# Nanobody design against a Haloarculaceae PadR protein

The target is the transcription regulator PadR N-terminal domain-containing protein from Haloarculaceae.

Target sequence: MTTHYDLTGFQRDLLEAIAAVEDDPYGLALKEYLDERYADPINHSRLYQNLDQLADQDLLSRKELDARTNEYTLTDAGQSVLQEQAATLTGLCPQARPVGGDRQ

Starting nanobody, numbered sequentially rather than by an antibody scheme: DVQLQASGGGSVQAGGSLRLSCVASQNISRFSIVGWYRQVPGSQRERVALIIEDRSIYAGSVEGRFTISRDNAKNSIYLQMNNLKPEDSAVYYCRAEKYLGYWGQGTQVTVSS

A model of the two together, with the target as the first chain:
């Protein structure tokens, strides 16, 4: 069973992007979502190679709209990875104020 | 953030034509994906026509009869609808998307036999 720990940071960000672009999750839309968040524009080959890797792991599926356009959706497994990551971070996140440890 | 205003709907006899227009409140050129969708009450909203990466994609039911276009200088998206049929009756919505989409308010198209 794949957890978010088995993915690269970029692959986790791709799952986030697919969830964020819920109406029309084309590759171009995913690239544009990430381009606004990354310091440099996302390389086209990097984007599609990683989408293929995530599809091979059954974390997303693709639906062909035409010869050059695919729709991407999260599978149940992909959704579970995203939800597991969110639950982990939520359980660790302080309640909007500093949490004292051995420092402050 | 971006407002889209759709217009051009109305009542027309079967075989007629209508041209829908959608005007954006801001620069439409920043949206790489634009489209027209339609919805009949009780059904899901369906994609009618889409422009993506300078290519147009049409639902099979409208191919050859409808033409989508955009005019970035006028901040507008158009749908030319020819040879209209009663099954084309619906509320038509325009959409502009970069990664999040903005929807226009619908414009009603009614085609009588």
């Amino acid at each position: 069973m794949t957890t978010h720990y088995d993915l690269t940071g970029f692959q986790r960000d791709l799952l986030e992007a697919i969830a964020a672009v819920e109406d029309d999750p084309y590759g171009l839309a995913l690239k544009e979502y990430l381009d606004e968040r990354y310091a440099d524009p996302i390389n086209h080959s990097r984007l599609y190679q990683n989408l293929d890797q995530l599809a091979d792991q059954d974390l997303l599926s693709r639906k062909e709209l035409d010869a050059r356009t695919n729709e991407y959706t999260l599978t149940d497994a992909g959704q579970s990875v995203l939800q597991e990551q969110a639950a982990t971070l939520t359980g660790l996140c302080p309640q909007a104020r500093p949490v004292g440890g051995d420092r402050q | 953030d971006v407002q889209l205003q759709a217009s051009g709907g109305g009542s027309v006899q079967a075989g007629g034509s209508l041209r829908l227009s959608c005007v954006a409140s801001q620069n439409i050129s920043r949206f790489s994906i634009v489209g027209w969708y339609r919805q009949v009450p009780g059904s899901q909203r369906e994609r009618v026509a889409l422009i993506i990466e300078d290519r147009s994609i049409y639902a099979g039911s409208v191919e050859g009869r409808f033409t989508i276009s955009r005019d970035n200088a006028k901040n507008s998206i158009y749908l030319q609808m020819n040879n209209l049929k009663p099954e084309d009756s619906a509320v038509y919505y325009c959409r502009a998307e970069k990664y999040l989409g903005y929807w226009g308010q619908g414009t009603q198209v009614t085609v009588s036999s």

All structures and effects on binding described here are computed, not measured.

## CDR3 and the target's D23–Y26 loop

The first design, I28->L/E97->Q, is predicted to be beneficial and becomes the incumbent. Binder position 28 has no steady target contact in either form. In CDR3, E97 only grazes target V21, Y26 and A29, whereas Q97 hydrogen-bonds to the backbone of target D23 and D24. A neutral amide plausibly suits this acidic loop better than a carboxylate, though the two substitutions are not tested separately.

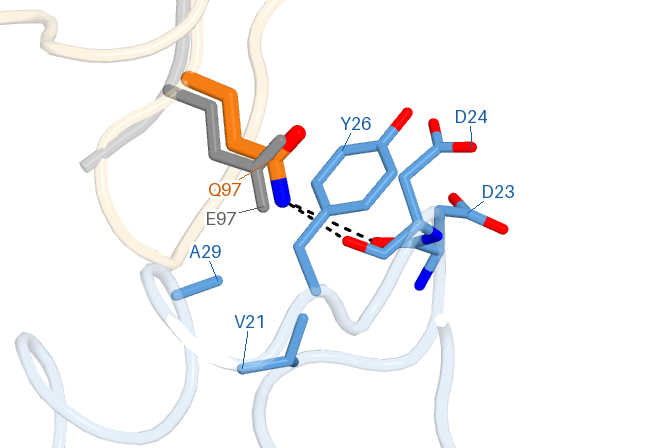
E97->Q beside target D23, D24 and Y26, with the old side chain gray, the new one orange and target residues blue. Dashes in these pictures mark polar contacts in a single prediction; some don't hold up in repeat predictions, and the text doesn't count them.

Once L50->I/Y99->G is adopted, the nanobody is predicted to bind more tightly, and both substitutions carry forward. CDR2 position 50 stays against target Y26. Y99 lies against target Y33 and hydrogen-bonds to E36, while G99 instead bonds to target E32 through its backbone. Binder L100 now reaches target Y33, and binder R95 and W103 gain contacts with target D23, although K98 loses its salt bridge to target E36. Removing the ring may let CDR3 settle closer.

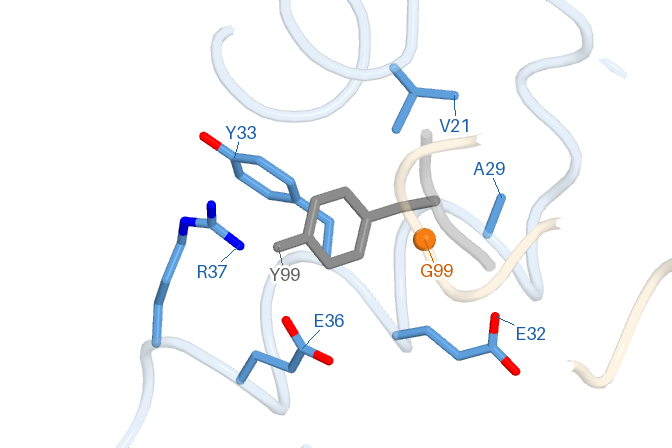
Y99->G beside target E32, Y33 and E36.

After I50->L/Q97->E, the modelled binder holds the target far more loosely than the incumbent, which stays. L50 still touches target Y26, but E97 gives up the backbone bond to target D24, and framework residues Y37 and R47 also lose their hold on that aspartate. This fits the idea that the loop repels an added negative charge.

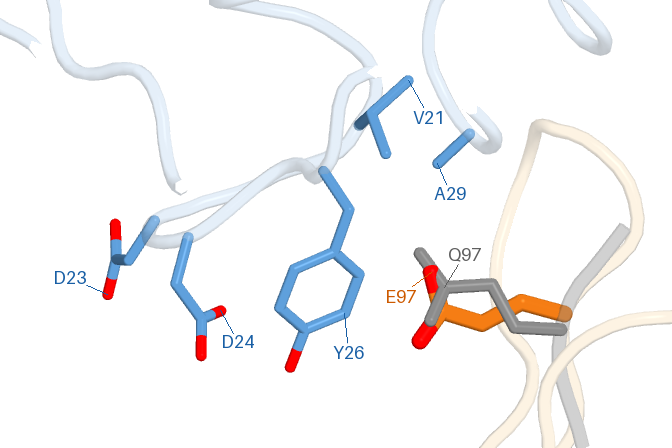
Q97->E beside target D23, D24 and Y26.

## CDR1, CDR3 and the target's L28–E36 helix

The I33->T/G99->A design brings no predicted gain or loss, so the incumbent stands. In CDR1, I33 rests on target Y26 and L28; threonine lets go of L28 but adds a hydrogen bond to Y26. A99 retains the backbone bond to target E32 and touches Y33, while binder R47 and I52 each lose some packing. These small side chains appear tolerated, though their effects could cancel.

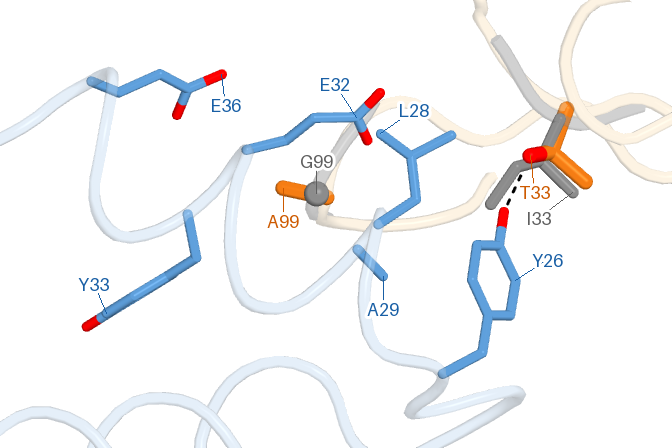
G99->A and I33->T among target Y26, L28, E32 and Y33.

Following I33->L/G99->K, predicted binding is greatly reduced, and the design is discarded. The incumbent uses I33 to cover target Y26 and L28, and G99 to bond to target E32. The variant cannot be placed reliably, so crowding by the long lysine is only a conjecture.

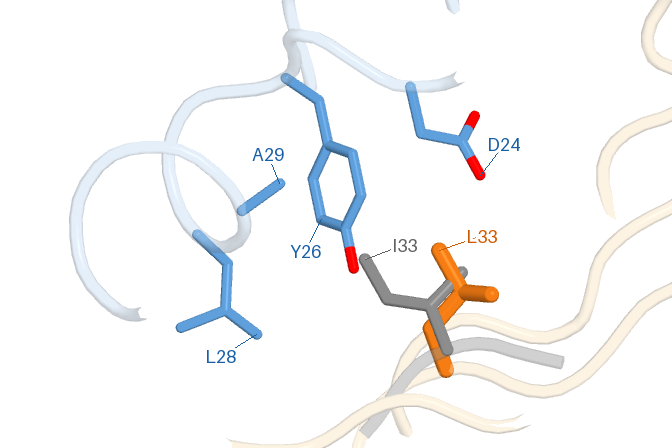
The site of I33->L, with target Y26, L28 and A29.

If the binder acquires I50->L/G99->P, the complex is expected to be less stable, so neither is kept. Position 50 still meets target Y26. Proline, which has no backbone NH, lies against target A29, E32, Y33 and E36 but lacks glycine's hydrogen bond. Binder L100 also leaves target Y33, and a new salt bridge from K98 to target E32 apparently fails to compensate.

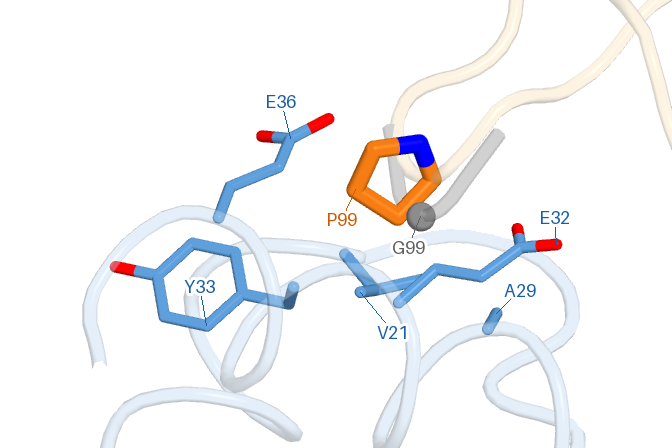
G99->P beside target A29, E32, Y33 and E36.

For I33->L/Q97->R, the computed verdict is detrimental, and the incumbent remains. R97 bonds to the backbone of target D23 as well as D24, but L33 loses target L28. Binder R47 and I50 both come away from target Y26, which may outweigh the added bond and a new contact between binder I57 and target L65.

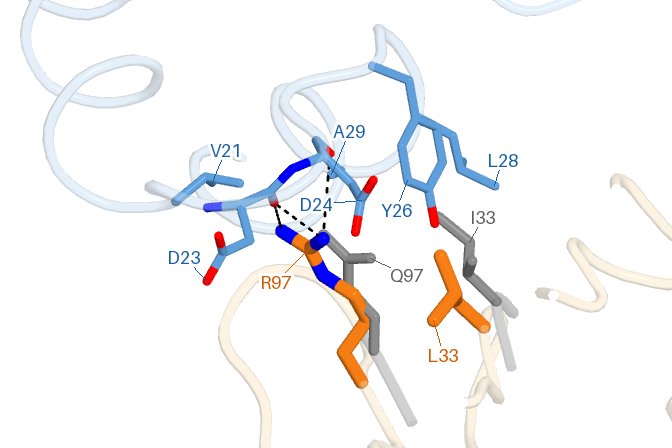
Q97->R and I33->L among target D23, D24, Y26 and L28.

## CDR2 and CDR3 across the target's strands and helices

With R55->M/G99->L in place, the nanobody is predicted to bind far more loosely, and the pair is rejected. In the incumbent, R55 of CDR2 forms a salt bridge with target D66, hydrogen-bonds to T69 and lies against R68 despite their like charge. Methionine cannot supply that bridge, and leucine adds bulk where G99 meets target E32. No dependable pose emerges to tell these effects apart.

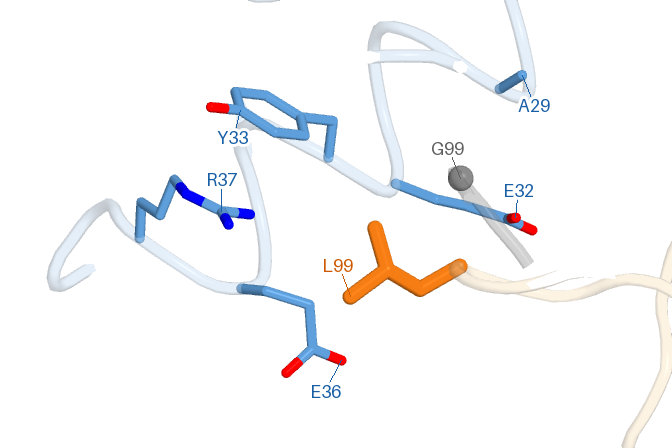
The site of G99->L, with target E32, Y33 and E36.

After I57->L/G99->D, the predicted grip is much looser than the incumbent's, and neither substitution is retained. L57 covers target D66 and T69 as isoleucine does. D99 keeps the backbone bond to target E32 and gains a salt bridge with target R37, but sits near the like charge of E36. Binder Q97 loses its bond to target D24 and K98 its contact with target E32, suggesting that CDR3 is disturbed more widely.

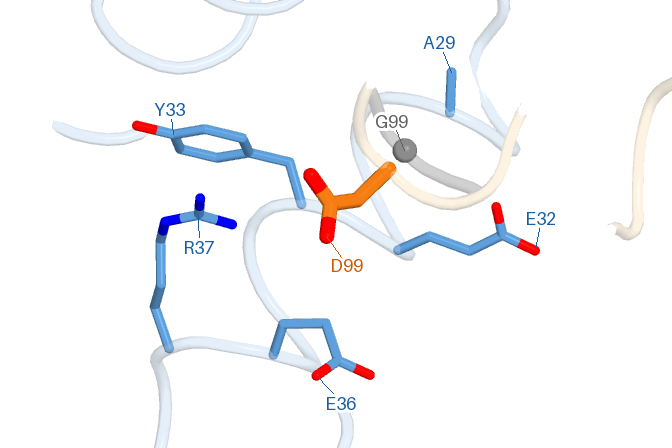
G99->D beside target E32, E36 and R37.

The I50->L/L100->H design is one to drop, with worse predicted binding. Position 50 again keeps its contact with target Y26. L100 sits on a hydrophobic patch formed by target A20, V21 and Y33, whereas the more polar histidine only brushes A20, Y33 and R37. Losing that packing is a plausible cost, though L50 may contribute.

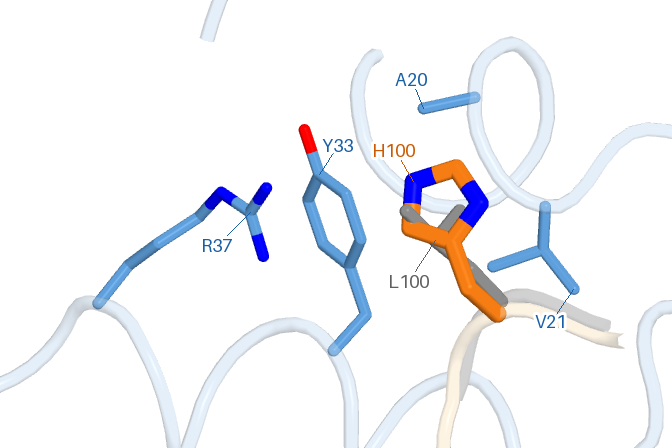
L100->H beside target A20, V21, Y33 and R37.

Following I52->L/L100->I, computed binding is essentially unaltered, and the incumbent is kept. In CDR2, L52 preserves the contacts with target Y26 and L28. I100 loses target V21 but still covers A20 and Y33. In this setting, both positions seem to accept an aliphatic side chain of the same size.

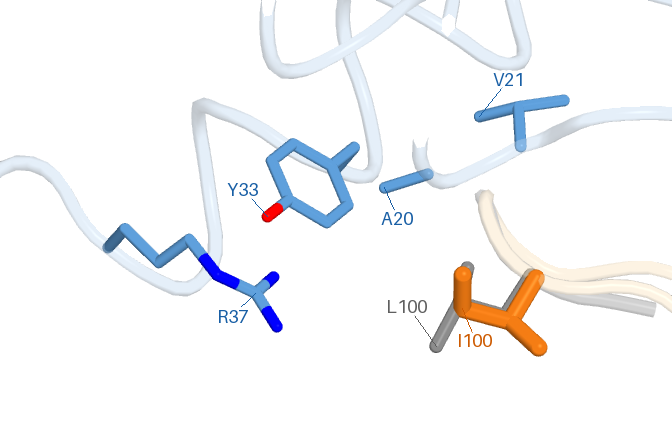
L100->I beside target A20, V21 and Y33.

## CDR3 and the acidic residues of the loop and helix

Should the binder take on R95->S/G99->R, the modelled complex is far less stable, so the design is set aside. R95 normally bonds to the backbone of target D23 and forms a salt bridge with D24, which a short, neutral serine cannot reproduce. Arginine meanwhile puts a large side chain where G99 approaches target E32. Either could be costly, but the variant's pose is too uncertain to say.

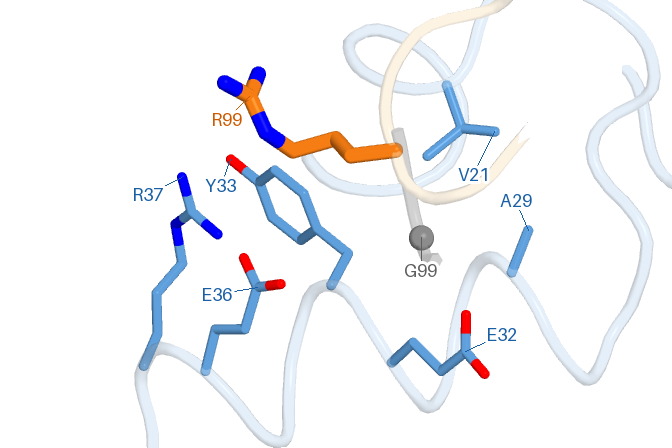
The site of G99->R, with target E32, Y33, E36 and R37.

The prediction for S32->K/G99->K is strongly detrimental, leaving the incumbent in place. In CDR1, position 32 trades a hydrogen bond to target E32 for packing against L28. K99 touches target Y33, but loses the backbone bond to E32 and brings its positive charge near target R37. Binder L100 and W103 come off target Y33 and D23 respectively, as if CDR3 were being pushed outward.

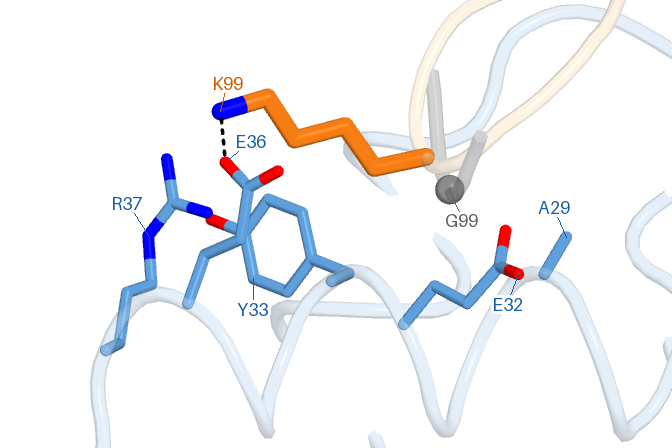
G99->K beside target E32, Y33 and R37.

Once I52->V/Q97->K is introduced, the nanobody is expected to bind more loosely, and the pair goes no further. The shorter V52 loses target Y26 and scarcely reaches L28. K97 bonds to the backbone of target D23 and D24, but binder R95 loses its hydrogen bond and salt bridge there. The two positive side chains may compete for one loop.

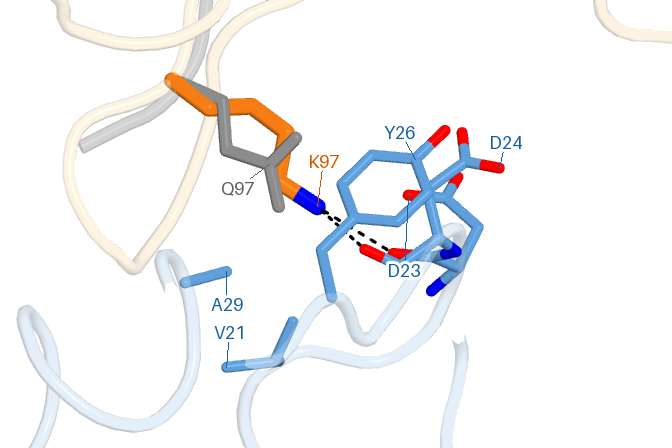
Q97->K beside target D23, D24 and Y26.

After S32->K/K98->R, the binder is predicted to hold the target more tightly than the incumbent does, and this design replaces it. K32 again exchanges serine's bond to target E32 for contact with L28. Where K98 only leans on target E32, R98 forms a salt bridge with E36. Binder I33 gains target A29, while I52 loses L28. The new bridge is a likely contributor, though it is not isolated. The result also points to K99 as the main liability in S32->K/G99->K.

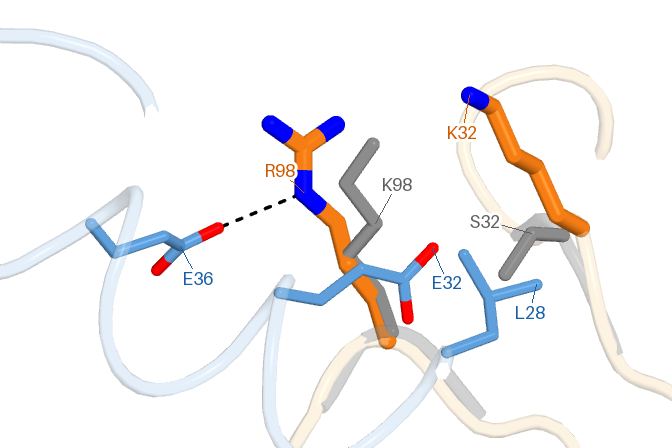
S32->K and K98->R among target L28, E32 and E36.

## The CDRs along the helix face and at target D66

The I33->M/R55->Y design is dropped, as its predicted binding is far worse. M33 keeps isoleucine's contacts with target Y26, L28 and A29. Y55 hydrogen-bonds to target D66 and rests against R68, but lacks arginine's salt bridge and its bond to T69. The contacts implicate position 55, without clearing the methionine.

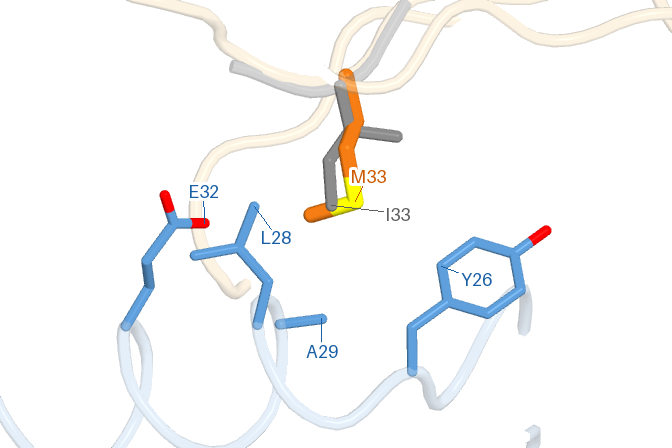
I33->M beside target Y26, L28 and A29.

Following G99->Y/L100->I, modelled binding is reduced, and the incumbent holds. Tyrosine regains its contacts with target Y33 and E36 in place of the backbone bond to E32. I100, however, has no steady hold on target A20 or Y33, and binder R95 and W103 lose contacts with target D23. Since I100 is tolerated earlier beside glycine, the bulky ring is the likelier cause.

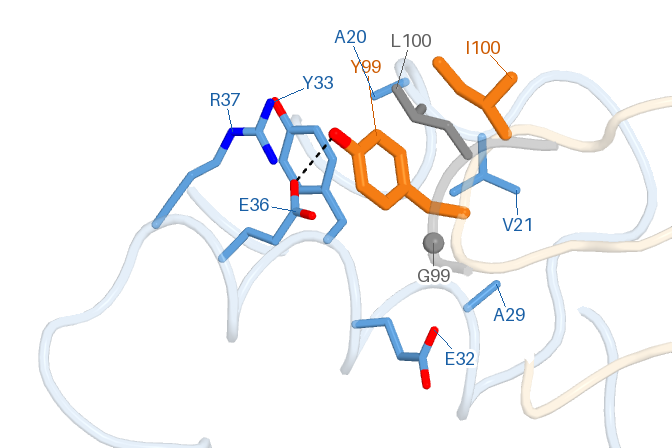
G99->Y and L100->I among target A20, E32, Y33 and E36.

Assuming the binder acquires E53->D/G99->R, the complex is predicted to be much less stable, so both are left out. In the incumbent, E53 of CDR2 rests on target L28 and G99 bonds to target E32. The variant yields no trustworthy pose, so contacts cannot explain the result, though it echoes the other designs with large residues at 99.

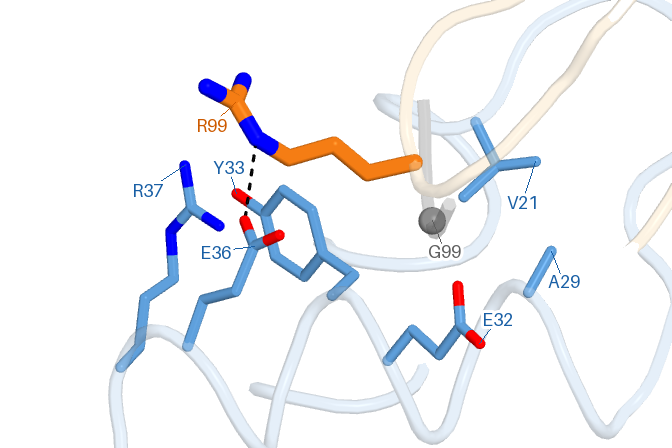
The site of G99->R, with target A29, E32, Y33 and E36.

The computed verdict on R55->S/R95->M is severely detrimental, and the incumbent is unchanged. These substitutions remove the arginines that pair with target D66 and D24 respectively. No reliable binding geometry is found, and the loss of both charge pairs is a reasonable but unconfirmed explanation.

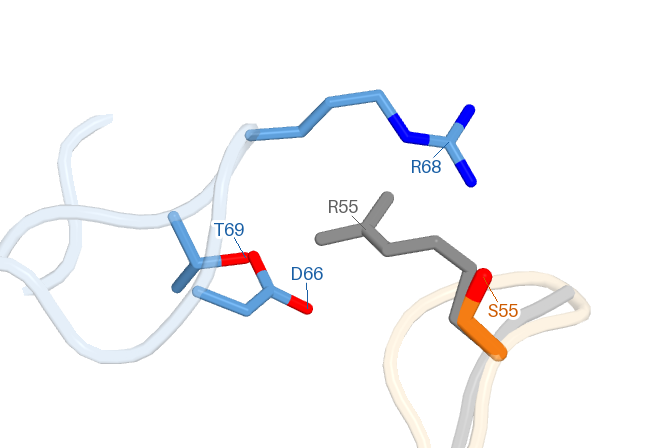
R55->S laid onto the earlier design's pose, beside target D66, R68 and T69.

## The whole interface

The best design carries I28->L/S32->K/L50->I/E97->Q/K98->R/Y99->G. It is predicted to bind far better than the starting nanobody, and its interface is modelled with confidence.

Final sequence: DVQLQASGGGSVQAGGSLRLSCVASQNLSRFKIVGWYRQVPGSQRERVAIIIEDRSIYAGSVEGRFTISRDNAKNSIYLQMNNLKPEDSAVYYCRAQRGLGYWGQGTQVTVSS

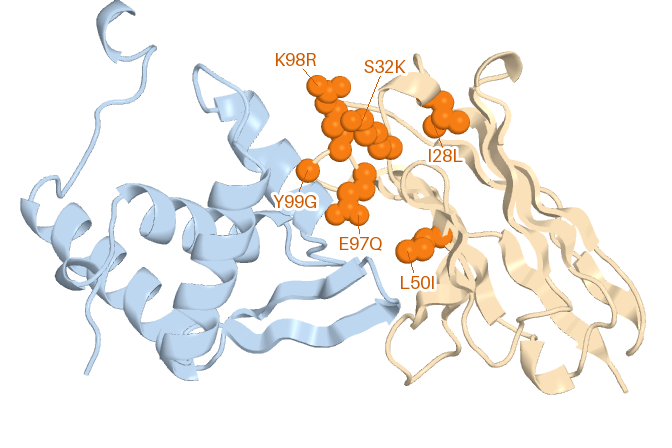
The final complex, with the target pale blue, the binder pale orange and side chains that differ from the start as orange spheres.

The predictions favor a binder that meets this target's acidic residues with arginines: R55 at target D66, R95 at D24, R98 at E36, and framework R47 at D24 and E71. Binder Y37 and W103 add contacts at the target's D23–D24 loop, where neutral glutamine is preferred at binder position 97. Designs with glutamate, lysine or arginine there fare worse, so extra positive charge is no general remedy.

Nonpolar packing comes from binder I33, I50 and I52 around target Y26, I57 on the target's strands, and L100 on target A20 and Y33. Threonine at 33, leucine at 52 and isoleucine at 100 appear tolerable. Every return to leucine at 50 accompanies a predicted loss, though always alongside another substitution.

The most consistent preference is for a very small residue at binder position 99, glycine or perhaps alanine, with its backbone bonded to target E32. The predictions argue against bulk, charge or proline there, against histidine at 100 or a shorter side chain at 52, and against giving up R55 or R95.